The target is an anti-anti-sigma factor.

Target sequence: MPLNIRTEGDLAILSHFGQLLNDPKHFDASLDLKELLEQGYRHVVLDLRGVREMGATSIGLLTTLTRLVRQQGGEVVLANANHGTKDFIEMMRMDAYWDLFDSLEEAKSFYRRVST

Starting minibinder sequence: GLSEEQADEIEAEVDRMVPDFPAPTIERFKELLKEDLRLFYQIMSAIARHRIHEAAVQGDPEAEEEAREFLRSLHRVFAEANGEEYRDPQ

Predicted complex (target, then binder):
Amino acid sequence: MPLNIRTEGDLAILSHFGQLLNDPKHFDASLDLKELLEQGYRHVVLDLRGVREMGATSIGLLTTLTRLVRQQGGEVVLANANHGTKDFIEMMRMDAYWDLFDSLEEAKSFYRRVST
Amino acid sequence: GLSEEQADEIEAEVDRMVPDFPAPTIERFKELLKEDLRLFYQIMSAIARHRIHEAAVQGDPEAEEEAREFLRSLHRVFAEANGEEYRDPQ
């Protein structure tokens, strides 16, 4: 399933990470993300719904996308990580790198709060 | 396992490859190098491969070569630590 990018208000939401590794279509989505950043989107959610196991390739992809956003002064949070994914992120102390939310709605609420 | 010299060499390259990571995260990666070399290698090589691709897309050959050199260093050190001869991947 290809990586999906959509917008809701001023948020950019990326989803469907479950099978995307070094795939040329994955890189096309990174270019689409760069275009949204050029348009001024600065609030990004990486929606991990459907990701069964966090692994080395997932970390490589997620950190690369996050760097692209942060280089432009944007923010990135994670949503919908399952228990094993949260454990892996905490084991690698990457909870210092990302805020994690149990649901997409909680991530959206976070961005609404920082906007006020 | 890794010699002290090999570990010091790789640790210095971690700082260069992921400067955007918070200090606690970088420290954890350096600990992982000694605790679980295979997992460290898998994670860092994946990061390096994504950095190579990004540098190529952005037209930054110096950054691309830096990431490629790091990947070669990871492969060499991992092979040596496992008692293997270095071979070009097919």

All structures and binding outcomes described here are computed, not measured.

## Variant 1

Relative to the starting binder, lysine in place of Asp20, arginine in place of Pro24 and tryptophan in place of Glu54 are predicted to strongly disfavor complex formation. The tryptophan lies against target Phe27, Ser30, Thr64, Leu65 and Leu68, but Arg24 only grazes the target. Lys20 loses the aspartate's hydrogen bond to target Tyr97 and its contact with target Arg67, which may repel it. The starting binder remains the working design.

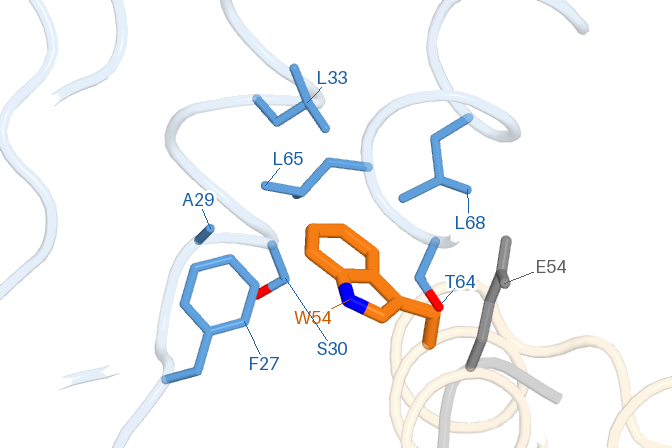
Tryptophan (orange) in place of binder Glu54 (gray), with target residues including Phe27, Thr64 and Leu68 in blue. The close-ups each come from a single predicted structure, whose polar contacts are dashed; some don't hold up in repeat predictions, and the text doesn't count them.

## Variant 2

With glutamine in place of Asp20 and serine in place of Val57, the binder is expected to bind better. Gln20 gives up the hydrogen bond to target Tyr97 but rests against that ring and target Arg67. Ser57 largely releases target Leu31, while binder Arg49 reaches target Phe27 and binder His53 hydrogen-bonds to target Asp28. Either substitution could be responsible, and both enter the working design.

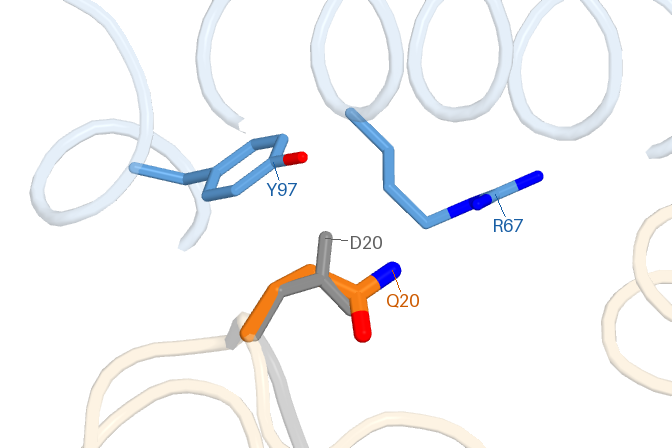
Glutamine in place of binder Asp20, with target Arg67 and Tyr97.

## Variant 3

Leucine in place of Gln58 and glutamate in place of Pro61 hurt predicted binding. Leu58 meets target Leu31 and Lys34, where glutamine only brushed the lysine, and binder position 61 makes no lasting contact either way. The newly acquired contacts of binder Arg49 and His53 disappear, although His53 finds a backbone hydrogen bond to target Pro24. These mixed changes do not clearly explain the decline, and neither substitution is kept.

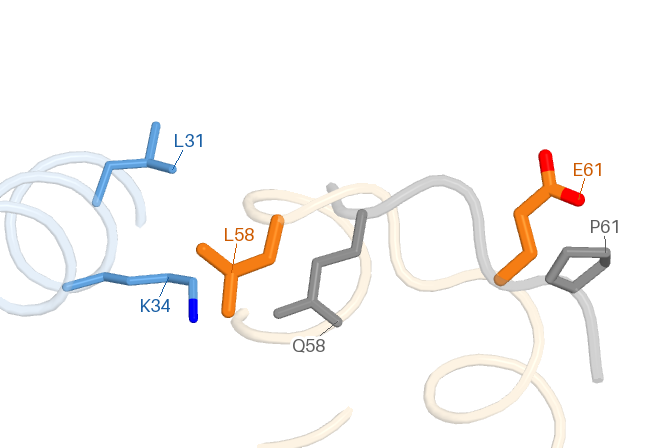
Leucine and glutamate in place of binder Gln58 and Pro61, with target Leu31 and Lys34.

## Variant 4

Serine in place of His50 and alanine in place of Glu54 seem, in the model, to strongly disfavor association. The histidine spanned target Phe27, Gly60, Leu61 and Thor64, of which serine retains only Phe27. Alanine cannot form the glutamate's salt bridge to target Arg67. Shortening both side chains probably removes too much from one helix face, and the pair is dropped.

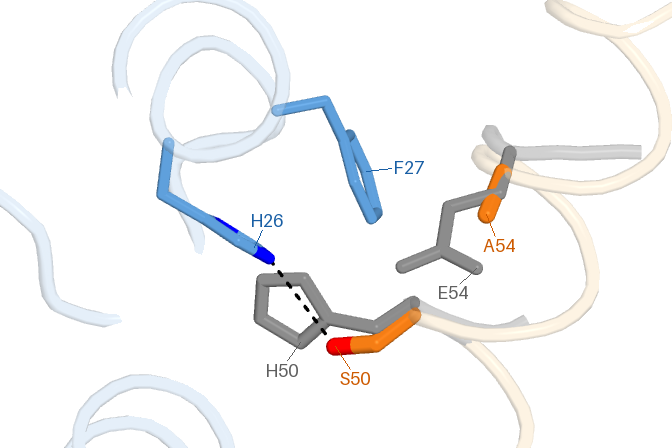
Serine and alanine in place of binder His50 and Glu54, with target His26 and Phe27 and the old binder superposed on the new pose.

## Variant 5

A binder with alanine in place of Pro24, valine in place of Thr25 and serine in place of His50 is predicted to bind worse. Ala24 loses most of the proline's contact with target Arg93 and Ala96. Val25 still touches target Met94 but has no hydroxyl for the backbone of target Arg93. Ser50 trades the histidine's broad packing for hydrogen bonds to target Thr64 and the Gly60 backbone. The working design is unchanged.

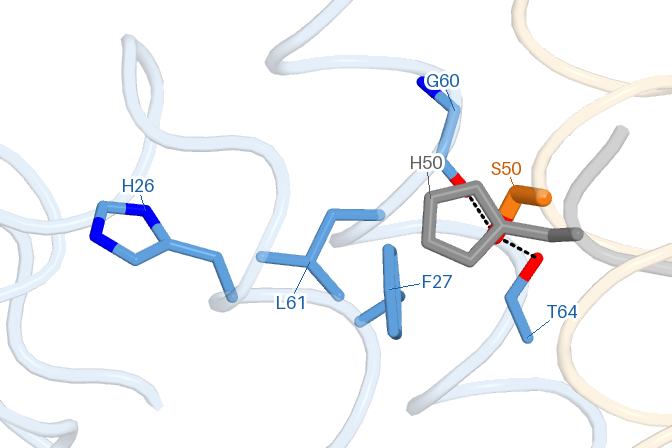
Serine in place of binder His50, with target Phe27, Gly60, Leu61 and Thr64.

## Variant 6

Arginine in place of Gln20 and serine in place of Ala46 greatly hurt computed binding. Ser46 adds backbone hydrogen bonds to target Thr57 and Gly60, but binder His53 loses its bonds to target Phe27 and Asp28. Arg20 leaves target Arg67 and only skims Tyr97, suggesting charge repulsion, as with lysine earlier. Neither substitution is retained.

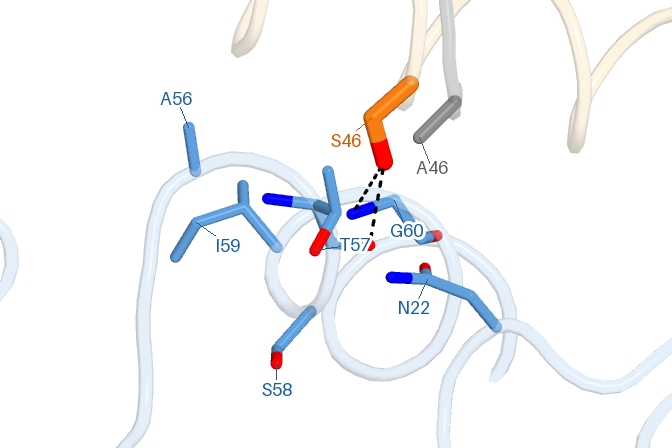
Serine in place of binder Ala46, with target Ala56, Thr57 and Gly60.

## Variant 7

Lysine in place of Arg28 and aspartate in place of Glu54 are predicted to strongly disfavor the complex. Both preserve charge but shorten reach. Lys28 stays against target Met92 and Arg93 without the hydrogen bond to the target Met91 backbone, and Asp54 loses the salt bridge to target Arg67. Charge alone appears insufficient at one or both sites, and the working design stands.

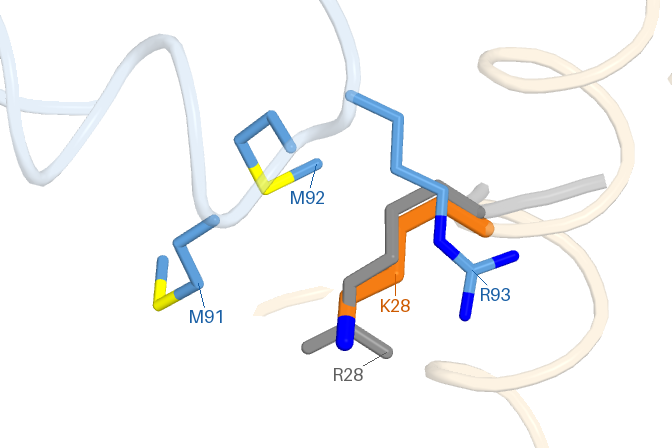
Lysine in place of binder Arg28, with target Met91, Met92 and Arg93.

## Variant 8

With valine in place of Thr25 and serine in place of His50, the binder is expected to bind worse than the working design. As in variant 5, valine forfeits the backbone hydrogen bond to target Arg93, while serine bonds to target Gly60 and Thr64 but leaves Leu61. The decline therefore does not require replacing binder Pro24. The pair is set aside.

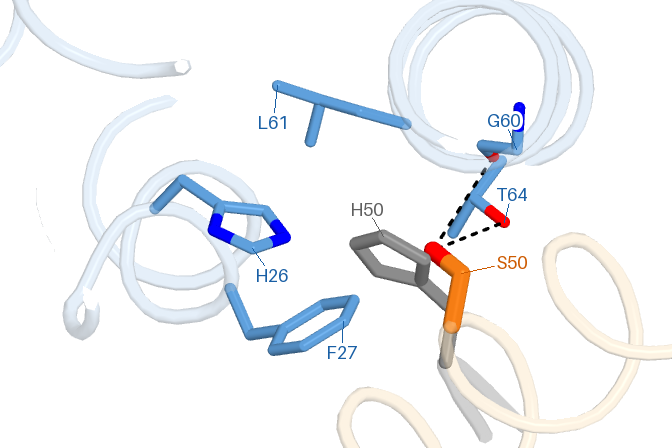
Serine in place of binder His50, with target His26, Phe27, Gly60, Leu61 and Thr64.

## Variant 9

Glutamine in place of Glu31 and asparagine in place of Glu54 severely hurt modelled binding and are not kept. The two glutamates formed salt bridges with target Arg93 and Arg67, respectively, which neutral amides cannot reproduce. That loss is a plausible cause, although the variant cannot be placed reliably on the target.

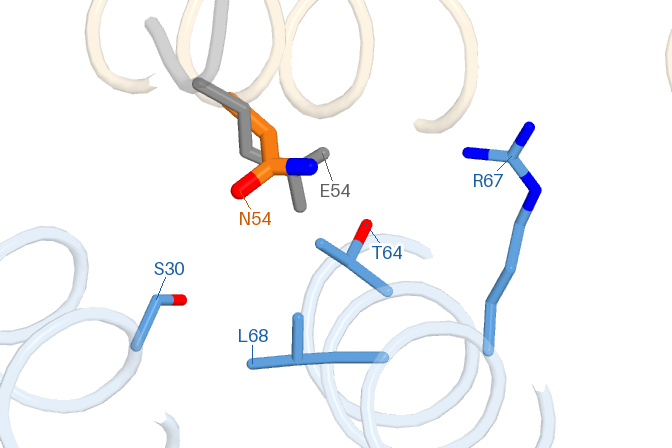
Asparagine in place of binder Glu54, with target Ser30, Thr64, Arg67 and Leu68.

## Variant 10

Proline in place of Phe21 and asparagine in place of Gln58 are computed to strongly disfavor complex formation and are discarded. No dependable structure emerges. Binder Gln58 scarcely contacted the target, whereas Phe21 sat against target Thr63, Met94 and Tyr97, so removing the aromatic ring and constraining its loop is the likelier cause.

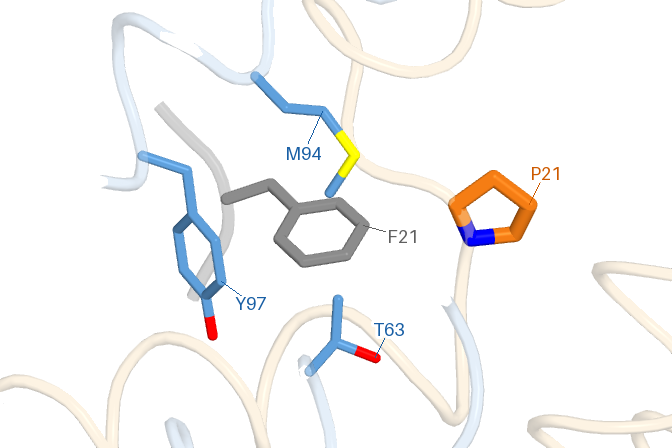
Proline in place of binder Phe21, superposed on the earlier pose, with target Thr63, Met94 and Tyr97.

## Variant 11

A binder with serine in place of Phe21, glutamate in place of Thr25 and valine in place of Phe29 is predicted to bind far worse. Its placement is uncertain. The original residues together covered target Met92, Met94 and Tyr97, a largely hydrophobic patch that smaller or charged side chains presumably suit poorly. None is carried forward.

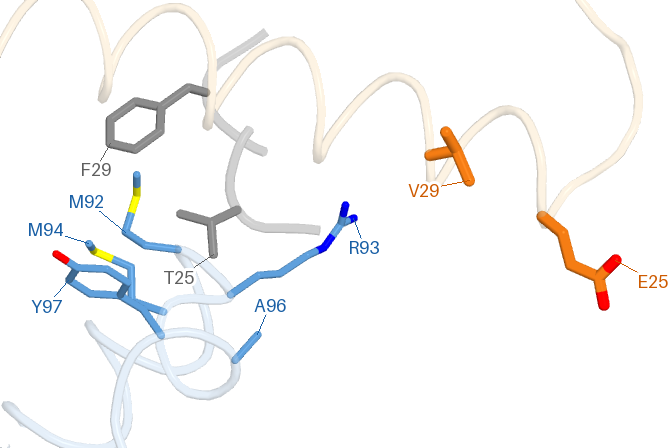
Glutamate and valine in place of binder Thr25 and Phe29, superposed on the earlier pose, with target Met92, Met94 and Tyr97.

## Variant 12

Phenylalanine in place of Leu39, serine in place of His50 and leucine in place of Gln58 help predicted binding. Leu39 had no persistent contact, but the larger ring reaches target Phe88, Met91 and Met92. Ser50 hydrogen-bonds to target Gly60 and Thor64, and Leu58 covers target Ser30, Leu31 and Lys34. Because the latter two appeared in poorer variants, the hydrophobic burial of Phe39 is an attractive explanation, though it is never tested alone. All three join the working design.

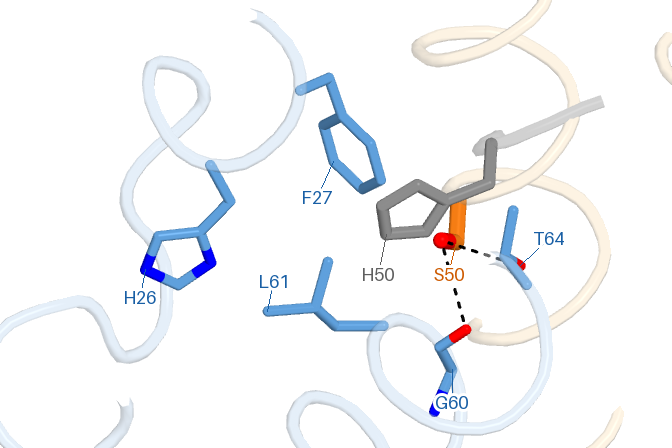
Serine in place of binder His50, with target Phe27, Gly60, Leu61 and Thr64.

## Variant 13

Tyrosine in place of Thr25 and glutamine in place of Ser50 seem, by prediction, to strongly disfavor association. Both original hydroxyls bonded to the target backbone, at Arg93 and Gly60, respectively. The replacements may fit these close approaches poorly, although position 50 previously accommodated histidine and no trustworthy structure is available. Both are dropped.

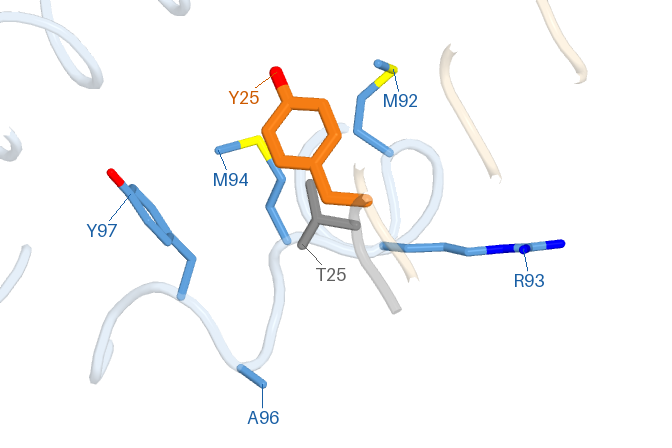
Tyrosine in place of binder Thr25, with target Arg93, Met94 and Tyr97.

## Variant 14

With alanine in place of both Pro24 and Glu27, and aspartate in place of Ser50, the binder is expected to bind much worse. The alanines remove a contact with target Ala96 and a salt bridge to target Arg93. Asp50 still bonds to target Thor64 but not to the Gly60 backbone, perhaps because a carboxylate cannot donate a hydrogen bond. The working design is unchanged.

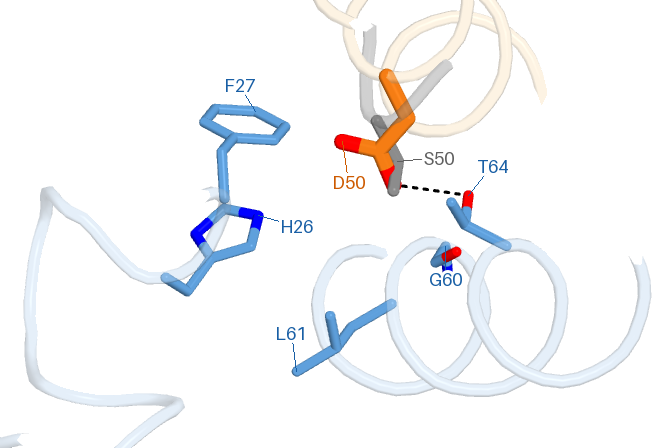
Aspartate in place of binder Ser50, with target Phe27, Gly60 and Thr64.

## Variant 15

Glutamate in place of both Pro22 and Arg28 greatly hurts computed binding, and no reliable complex results. The proline lay against target Ala96 and Tyr97, and the arginine bonded to the target Met91 backbone. Glutamate probably supplies neither the nonpolar surface nor the hydrogen-bond donor. Neither substitution is kept.

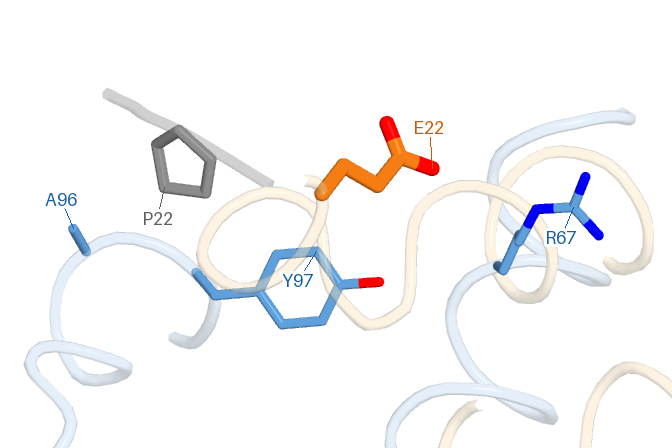
Glutamate in place of binder Pro22, superposed on the earlier pose, with target Arg67, Ala96 and Tyr97.

## Variant 16

Aspartate in place of Ser50 and glutamine in place of Arg51 are predicted to strongly disfavor the complex. Asp50 exchanges hydrogen bonds to target Gly60 and Thr64 for one to the target Leu61 backbone. Gln51 removes a like charge near target Arg67 but also loses packing against it and target Thor64. Lost packing and a partly buried carboxylate may outweigh that relief, and the pair is discarded.

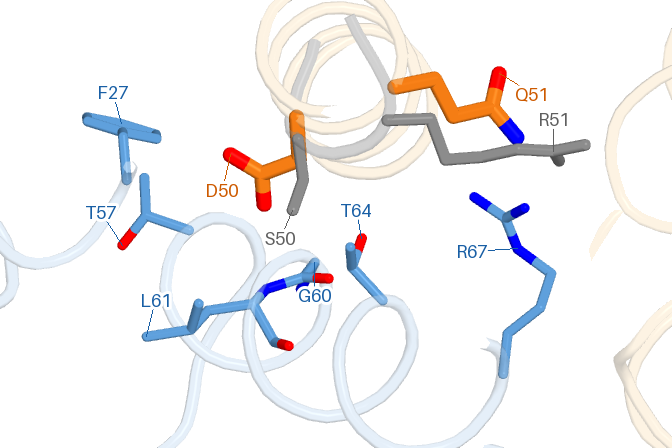
Aspartate and glutamine in place of binder Ser50 and Arg51, with target Gly60, Leu61, Thr64 and Arg67.

## Variant 17

A binder with leucine in place of Glu13 and valine in place of Thr25 is predicted to bind better. Position 13 has no stable target contact before or after. Val25 keeps its contact with target Met94, a suitable nonpolar partner, and the lost hydrogen bond to target Arg93 appears dispensable here. Binder Ser50 shifts a hydrogen bond from target Thr64 to the Leu61 backbone, and binder Ile43 gains target Ile59. The contacts do not reveal which substitution helps, and both enter the working design.

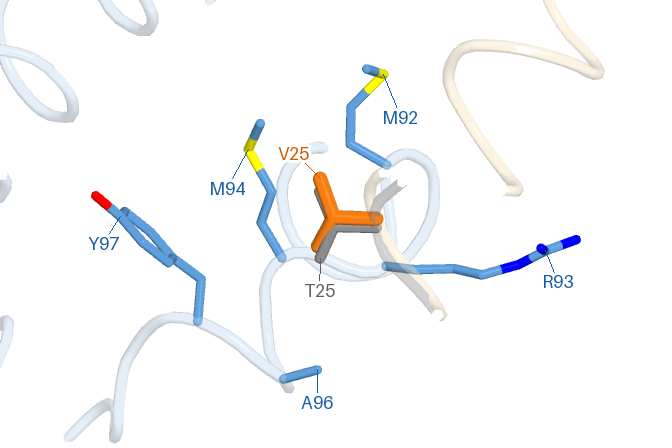
Valine in place of binder Thr25, with target Arg93, Met94 and Tyr97.

## Variant 18

Leucine in place of Glu27 and glutamine in place of Arg28 severely hurt modelled binding. Gln28 preserves the arginine's packing and its backbone bond to target Met91. However, Leu27 disengages, and target Arg93 loses its salt bridges to binder positions 27 and 31, which is the more plausible cost. The working design stands.

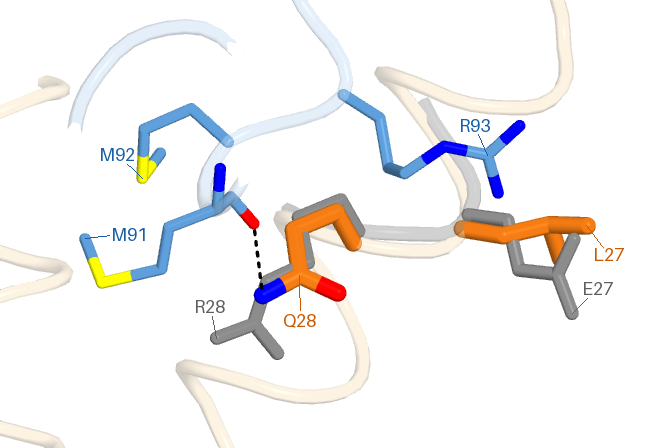
Leucine and glutamine in place of binder Glu27 and Arg28, with target Met91, Met92 and Arg93.

## Variant 19

Threonine in place of Ile43 and tyrosine in place of Arg51 are computed to disfavor complex formation. Tyr51 rests against target Thr64 and Arg67 without a like charge, but the smaller, polar Thr43 nearly loses target Ala56 and Ile59. Weaker hydrophobic packing may account for the result, and neither substitution is kept.

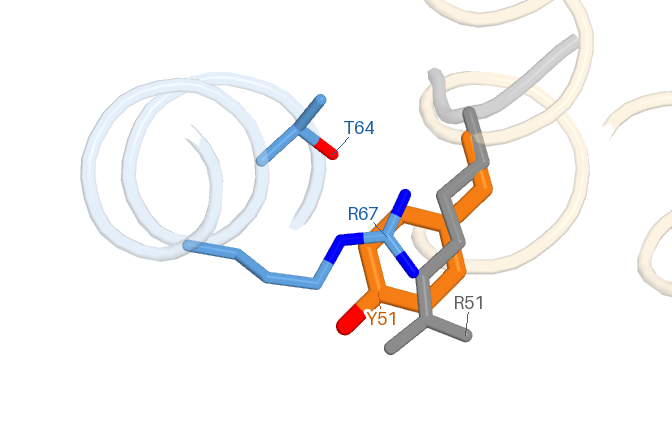
Tyrosine in place of binder Arg51, with target Thr64 and Arg67.

## Final design and target preferences

The best design is variant 17, which is predicted to bind far better than the start. It carries Leu13, Gln20, Val25, Phe39, Ser50, Ser57 and Leu58.

Final sequence: GLSEEQADEIEALVDRMVPQFPAPVIERFKELLKEDLRFFYQIMSAIARSRIHEAASLGDPEAEEEAREFLRSLHRVFAEANGEEYRDPQ

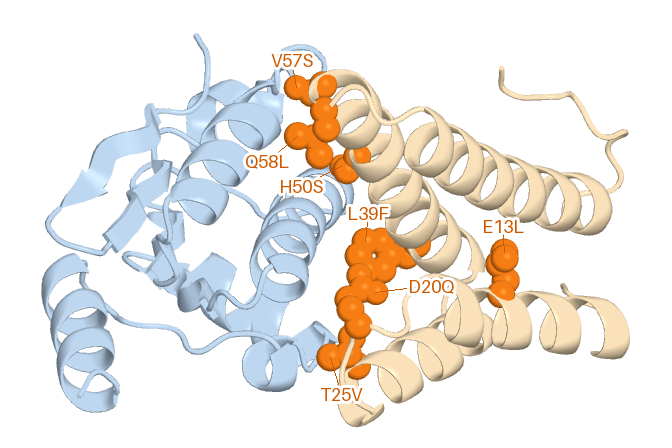
The final complex, with the target pale blue, the binder pale orange and side chains that differ from the start as orange spheres.

Because every variant combines substitutions, single-position preferences are inferences. The predictions favor hydrophobic coverage of target Phe88, Met92, Met94, Ala96 and Tyr97, supplied by aromatic rings at binder positions 21, 29 and 39, prolines at 22 and 24, a compact residue at 25 and leucine at 32. Beside this patch, they favor binder Glu27 and Glu31 paired with target Arg93, and binder Arg28 bonded to the target Met91 backbone.

Along the binder's third helix, the favored arrangement has nonpolar Ile43 against target Ala56 and Ile59, Leu58 against target Leu31, and Arg51 packed against target Arg67. Position 50 suits histidine or, alongside Phe39 and Leu58, serine. Glutamate is preferred at 54, since every variant replacing it fares far worse, and neutral glutamine suits position 20.

The predictions argue against positive charge at binder position 20, loss of the ring at 21, glutamate or tyrosine at 25, a small polar residue at 43, aspartate or glutamine at 50, and removal of the acidic partners of target Arg93.